# Tuning a minibinder against a Bacteroidota glycosyl transferase family 28 protein

The starting design was a 74-residue minibinder with five beta strands, and it had no reliably defined position on its target. That target was a glycosyl transferase family 28 C-terminal domain-containing protein from unclassified Bacteroidota, possibly represented here by just one domain.

Target sequence: MDIYRNVAVISGLEPHRTILQERLLKLFARKAEKSLIVEGKPADTVRHRQIYGVDVVSHLDDTDLAFVLQNADNIYCRSGYSTLMDLYALGINRATLIPTPGQTEQEYLAEYFANKGFEVMKQWEV

Starting binder: MKIYLLRVRLKDGETLKILVIEEDGVYEFPFAYREGGPPKFHIERARDFEDIRRKLSEIVDVESIEIIAEVDRN

Co-folded model of the target and the binder:
Amino acid sequence: MDIYRNVAVISGLEPHRTILQERLLKLFARKAEKSLIVEGKPADTVRHRQIYGVDVVSHLDDTDLAFVLQNADNIYCRSGYSTLMDLYALGINRATLIPTPGQTEQEYLAEYFANKGFEVMKQWEV
Amino acid sequence: MKIYLLRVRLKDGETLKILVIEEDGVYEFPFAYREGGPPKFHIERARDFEDIRRKLSEIVDVESIEIIAEVDRN
């Protein structure tokens, strides 16, 4: 598994999953450092492709996901309970949380963790 | 501070994961739970793990609580 300076782990339902992916793809395409987007689309076959120099994978198993997150400089993800638990379980204390618009739980969790040193961006600000 | 990941087993067989953040003897746990409707968000504070169980039991029917991960952030 390669090391990526910028990593996004996307989760949740459409259309917001795709909207966030497209915004992060544009953001990452401008960066000089190697970047990865994990689509949050589990299936029988892992799909890997490159778009404008950004690696995009459908999903990662737990071992590979832990590796890419623990070696990243910049992490972008939703502010869901499971995602936040995974970050803390891996000892990760740096991420930009992007709550799903209209998902009250994610919005409250993002506000809570902003006071704990995480960055927060609204989806339209990405 | 210390961060704990709890697995909470409910009497109906459902399980939940809960983050607990401990700082200076104060345990804080943001918690959301859905029971037949939109999820409701709670931020609770406790003195110790026994107090966490008591406060969780006011919201959900707790059968057991297990610490499955712990991180010490300095």

All structures and binding effects here came from model predictions, so experiments might show something different. Each variant was made from, and compared with, the best design at that point, called the parent sequence.

## L19E

Carrying L19E, the binder was predicted to attach less firmly. The change replaced a hydrophobic leucine on strand 2 with a carboxylate, which is costly to bury. Neither version had a dependable pose, however, so no particular contact could be blamed.

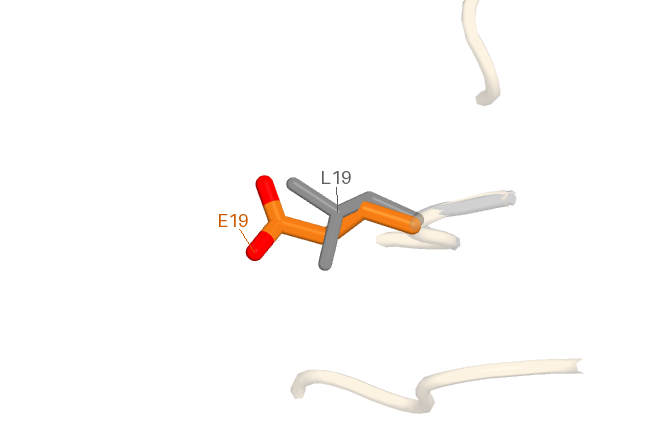
L19E, with the old side chain gray and the new one orange; target residues, blue in other close-ups, were too distant to draw. Only one of the repeated predictions is pictured each time, with dashes for its possible hydrogen bonds; a bond that most other predictions lack is treated as absent in the text.

## K17I+I18A

The predicted verdict on K17I+I18A was that binding worsened. These neighbouring changes on strand 2 removed a positive charge and shortened a hydrophobic side chain. Adjacent strand residues usually point to opposite faces, so both sides of the sheet may have been affected. The placement stayed uncertain.

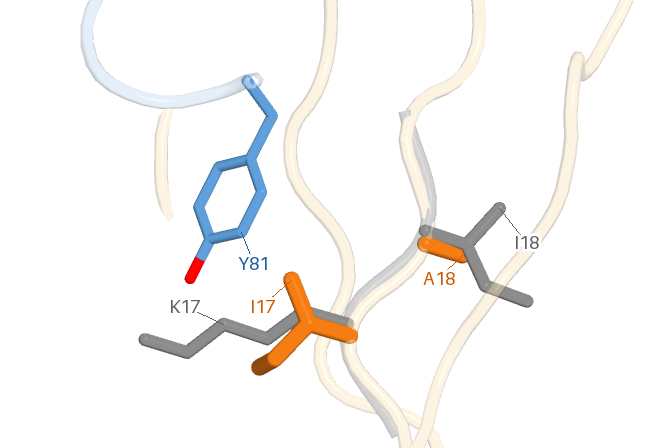
K17I+I18A, shown with target Tyr81.

## P30Y

For modelled binding, P30Y was harmful. Replacing proline on strand 3 supplied a backbone NH and a large aromatic ring, both usually comfortable in a sheet. The binder still found no clear position, leaving the loss unexplained.

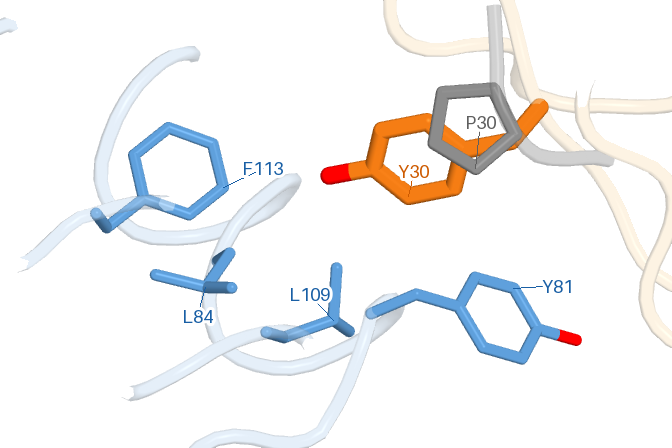
P30Y, shown with target Tyr81, Leu84, Leu109 and Phe113.

## I3K+I21P+E28A

I3K+I21P+E28A came out as affinity-reducing in the prediction. It added a charge on strand 1, put proline into strand 2 and removed an acid from strand 3. Proline can interrupt the hydrogen bonding of a sheet, but with three changes and no trustworthy pose, that was only one possible cause.

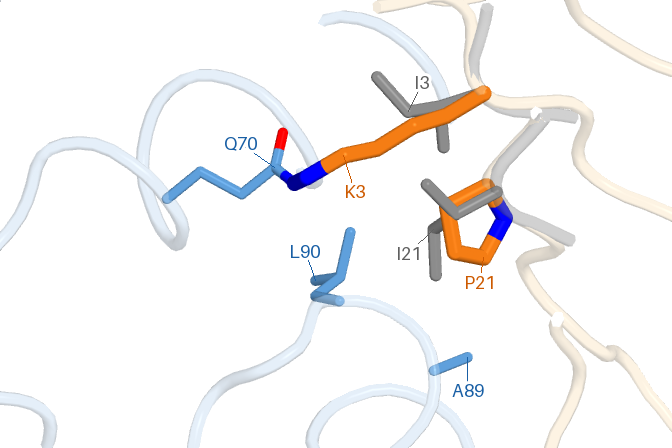
I3K and I21P, shown with target Gln70, Ala89 and Leu90.

## E23I

Introducing E23I lowered predicted binding. An acid on strand 2 became a branched hydrophobic residue of the kind strands generally favor. The binder remained without a settled position, so there were no contacts to interpret.

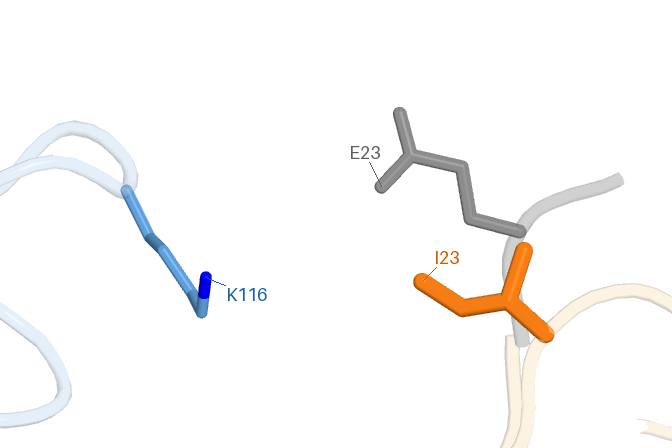
E23I, shown with target Lys116.

## I21Y+E28Q

With I21Y+E28Q, the binder was expected to hold the target less firmly. Strand 2 gained a bulky phenol, while strand 3 lost a negative charge with little change in shape. The docking was still ambiguous, and the two effects could not be separated.

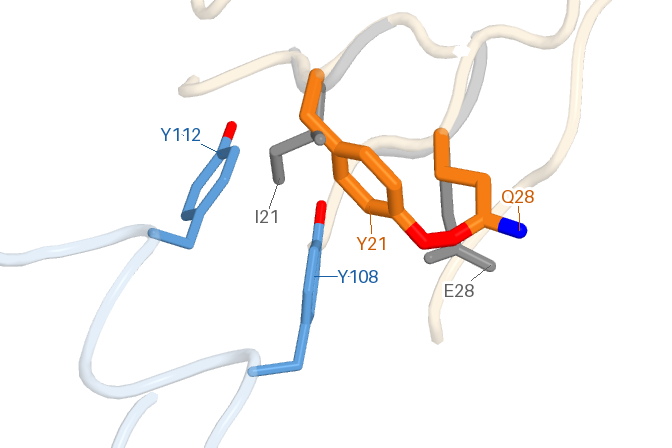
I21Y+E28Q, shown with target Tyr108 and Tyr112.

## E28D+A69Y+R73L

The computed verdict on E28D+A69Y+R73L was that binding held about steady. Binder position 28 kept its charge on a shorter side chain, and strand 5 gained a tyrosine and traded arginine for leucine. No convincing pose emerged, and the starting design remained the parent sequence.

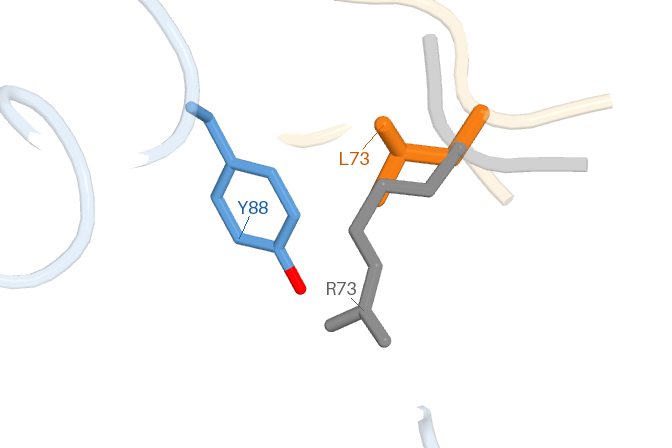
R73L, shown with target Tyr88.

## E28K

E28K was harmful to predicted binding. This isolated charge reversal on strand 3 suggested that binder position 28 preferred an acid. That fitted the earlier combinations, in which alanine and glutamine accompanied losses and aspartate did not, although no reliable pose was available to identify a partner.

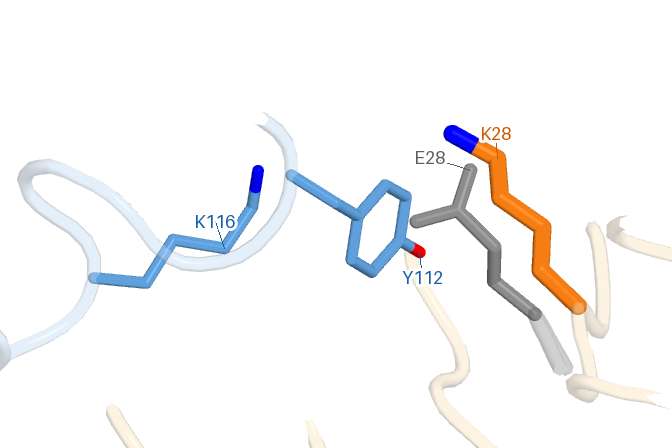
E28K, shown with target Tyr112 and Lys116.

## K17E+F41L

K17E+F41L was predicted to reduce affinity. It reversed a charge on strand 2 and replaced an aromatic ring on strand 4 with a smaller aliphatic group, again without a defined interface. Both variants that removed binder Lys17 had now lost ground, but each had carried a second change.

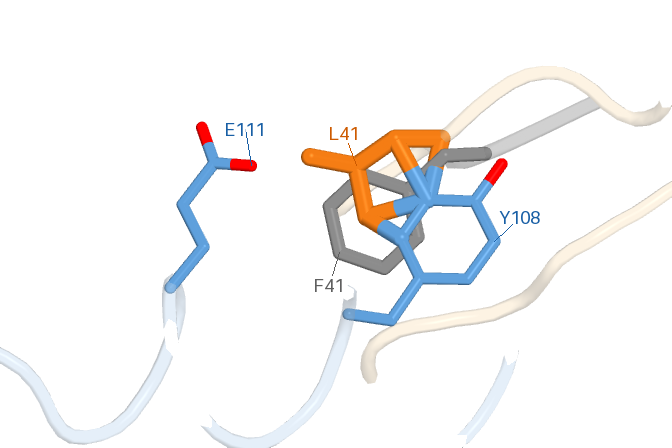
F41L, shown with target Tyr108 and Glu111.

## I43V

Introducing I43V raised predicted binding. The binder now took up a well-defined position, with Val43 on strand 4 resting against Tyr112 on a target helix. Valine keeps the beta branching of isoleucine but is one carbon smaller, so it may have let the sheet fit more closely against that ring. This variant became the parent sequence.

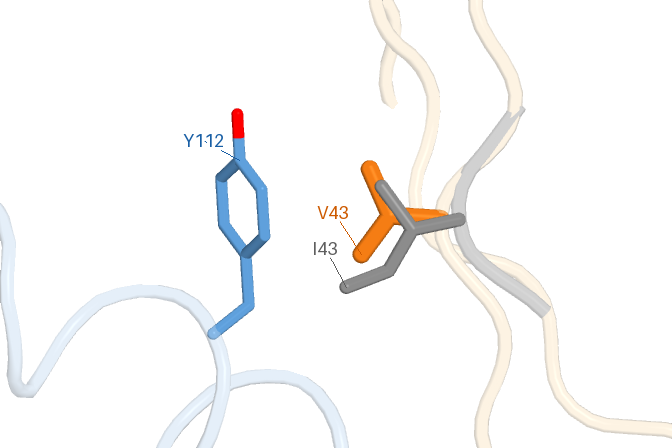
I43V, shown with target Tyr112.

## F41L+R73Q

Carrying F41L+R73Q, the binder was predicted to attach far more firmly. Leu41 on strand 4 touched the same target residues as the phenylalanine had: Tyr108, Glu111 and Tyr112. On strand 5, Arg73 had lain against target Tyr88 and Gly91. Gln73 gave up Gly91, stayed against Tyr88 and formed a hydrogen bond to its backbone. Elsewhere, binder Leu19 lost contact with target Met85.

The new hydrogen bond from a compact, neutral amide could have helped, as could an easier fit of leucine among the tyrosines. Neither change was tested alone, and both were carried forward.

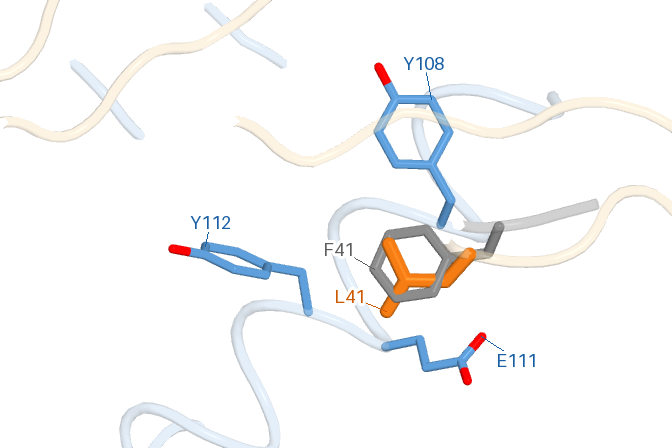
F41L, shown with target Tyr108, Glu111 and Tyr112.

## I3Y+L41Y

The modelled verdict on I3Y+L41Y was that binding worsened sharply. In the parent sequence, Ile3 on strand 1 had contacted target Met85 and Tyr88, while Leu41 met target Tyr108, Glu111 and Tyr112. With tyrosine at both positions, the binder could no longer be placed reliably. Crowding of an already aromatic surface was a plausible cause, though either ring could have been responsible.

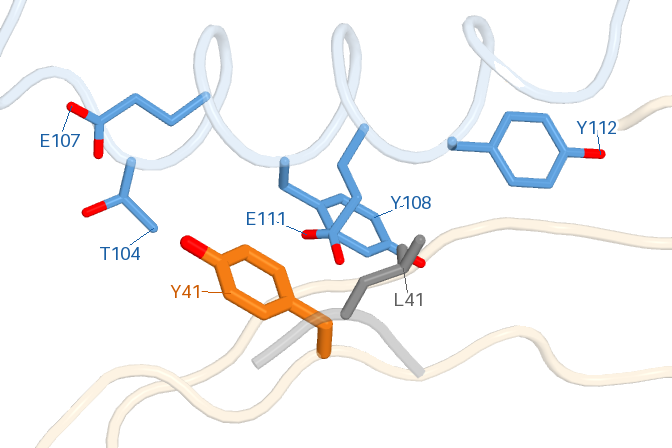
L41Y, shown with target Thr104, Glu107, Tyr108, Glu111 and Tyr112.

## I3T

For predicted binding, I3T was very harmful. The smaller, more polar threonine kept the contact with target Tyr88 but lost Met85, and the binder shifted. Its Met1 moved from target Tyr88 to Lys116, and its Leu5 from target Tyr81 to Met85 and Ala89. The backbone hydrogen bond linking binder Lys17 to target Tyr81 also disappeared. Isoleucine apparently helped anchor this arrangement through hydrophobic packing.

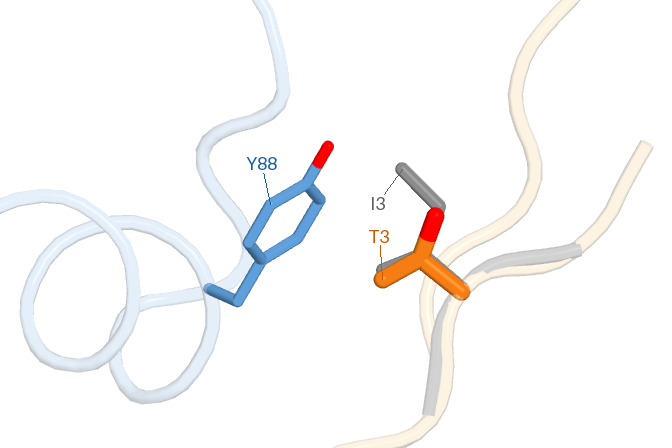
I3T, shown with target Tyr88.

## I21F

I21F came out as strongly affinity-reducing in the prediction. Ile21 on strand 2 had touched target Tyr112, and phenylalanine reached Phe113 as well. Binder Leu5 and Leu19 both picked up target Met85, while binder Met1 lost Tyr88. These mostly added hydrophobic contacts did not explain so large a drop, and the parent sequence stayed as it was.

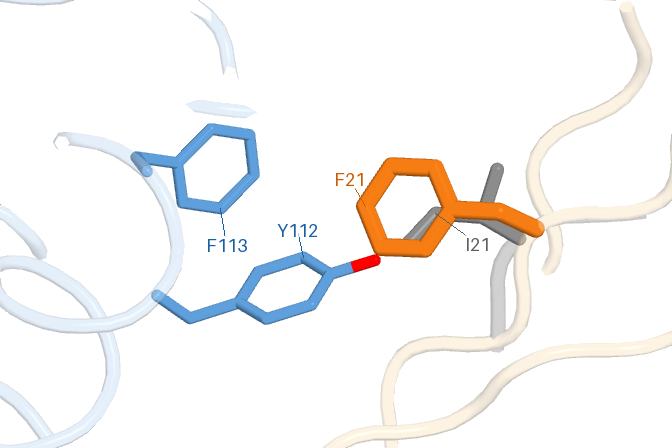
I21F, shown with target Tyr112 and Phe113.

## P30I

Introducing P30I lowered computed binding. Pro30 on strand 3 had rested on target Tyr108 and Tyr112. In a shifted pose, Ile30 lay against Tyr81, Tyr112 and Phe113 and made a backbone hydrogen bond to Tyr81.

Strand 1 changed partners too: Met1 moved from target Tyr88 to Lys116, Ile3 lost target Met85, and Leu5 left target Tyr81 for Met85 and Ala89. The rearrangement may have cost more than the local gains were worth.

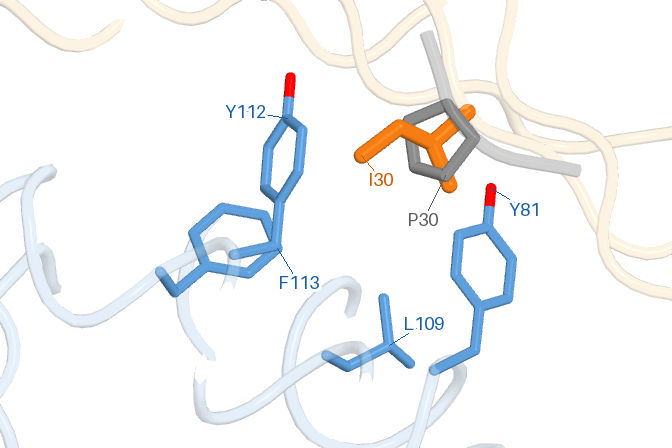
P30I, shown with target Tyr81, Leu109, Tyr112 and Phe113.

## I3T+I21F+A32M

With I3T+I21F+A32M, the binder was expected to attach more firmly. Ala32 on strand 3 had touched target Tyr108, whereas the longer, flexible methionine reached Tyr81 and Glu105. The pose shifted, and Phe21 contacted target Tyr88, Tyr112, Phe113 and Lys116, where isoleucine had met only Tyr112. Thr3 again kept target Tyr88 and lost Met85. Binder Leu5 traded Tyr81 for Met85 and Ala89, binder Lys17 moved its packing from Tyr81 to Met85, and binder Met1 left Tyr88.

I3T and I21F had each been very damaging alone, so their effects evidently depended on context. Met32 may have supported the new position, or the smaller residue at 3 and the larger one at 21 may have complemented each other. No variant distinguished these possibilities, and all three changes entered the parent sequence.

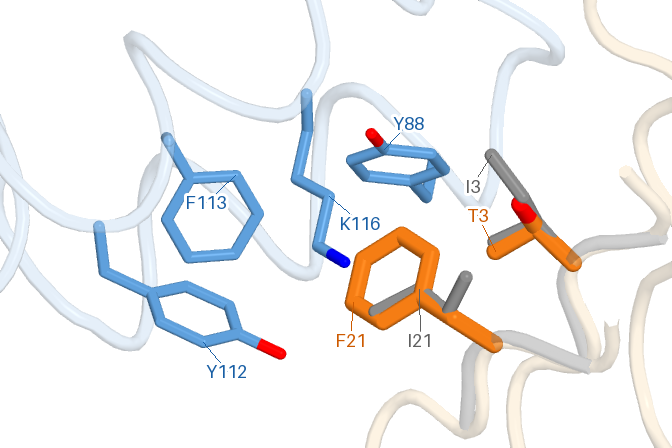
I21F and I3T, shown with target Tyr88, Tyr112, Phe113 and Lys116.

## P30I on the updated parent sequence

The predicted verdict on P30I in this background was that binding improved. Proline and isoleucine both contacted target Tyr112, and this time the binder stayed in place. Its Leu41 gained target Tyr81 and lost Tyr112, its Leu5 lost Met85, and its Phe21 lost Tyr88.

Those contacts did not clearly account for the gain. Possibly the already shifted binder could accept a strand-favoring isoleucine without the rearrangement seen earlier. The change was kept.

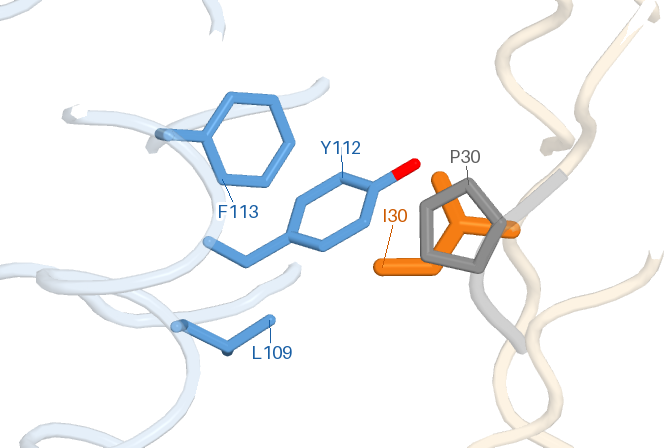
P30I, shown with target Leu109, Tyr112 and Phe113.

## The best design and what the target favored

The best design carried I3T+I21F+P30I+A32M+F41L+I43V+R73Q. Its predicted binding was far better than that of the starting design, and its interface was modelled with confidence.

Final binder: MKTYLLRVRLKDGETLKILVFEEDGVYEFIFMYREGGPPKLHVERARDFEDIRRKLSEIVDVESIEIIAEVDQN

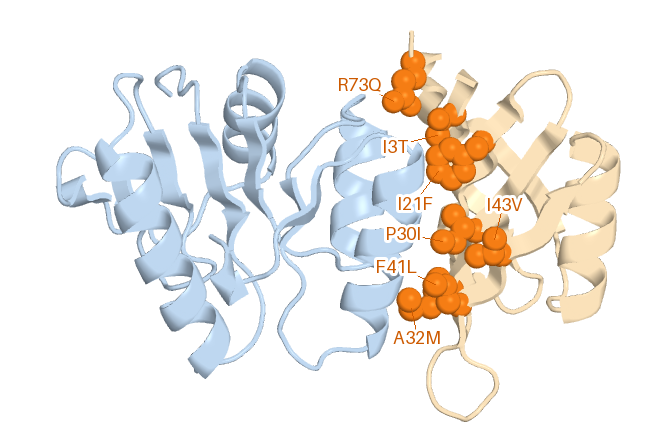
The whole final complex, with the target pale blue, the binder pale orange and side chains that differ from the start as orange spheres.

The predictions favored a largely hydrophobic sheet laid across tyrosine-rich target helices. Target Tyr112 was the hub, contacted by binder Phe21, Glu28, Ile30 and Val43. Valine was preferred to isoleucine at 43, while phenylalanine at 21 and isoleucine at 30 were favored only alongside other changes. Aliphatic or flexible side chains extended the patch: binder Leu41 met target Tyr81, Tyr108 and Leu109, Leu19 met target Met85, Tyr88 and Phe113, and Met32 met target Tyr81 and Glu105. On strand 1, Met1, Thr3 and Leu5 touched target Lys116, Tyr88 and Ala89 respectively, and binder Val71 reached the target loop at Gly91 and Asn93.

Among polar residues, the predictions favored an acid at binder position 28, where glutamate hydrogen-bonded to target Tyr112 and formed a salt bridge with Lys116. Binder Lys17 lay against target Met85 and made a backbone hydrogen bond to Tyr81. Binder Gln73 supplied a neutral amide and ended up hydrogen-bonded to the backbone of target Lys116.

The predictions argued against lysine at binder position 28, glutamate at 19, isoleucine at 23, tyrosine at 30, and paired tyrosines at 3 and 41, at least in the backgrounds tested. They also favored treating positions 3, 21, 30 and 32 as a group, since side chains that were harmful one at a time belonged to the best design once combined.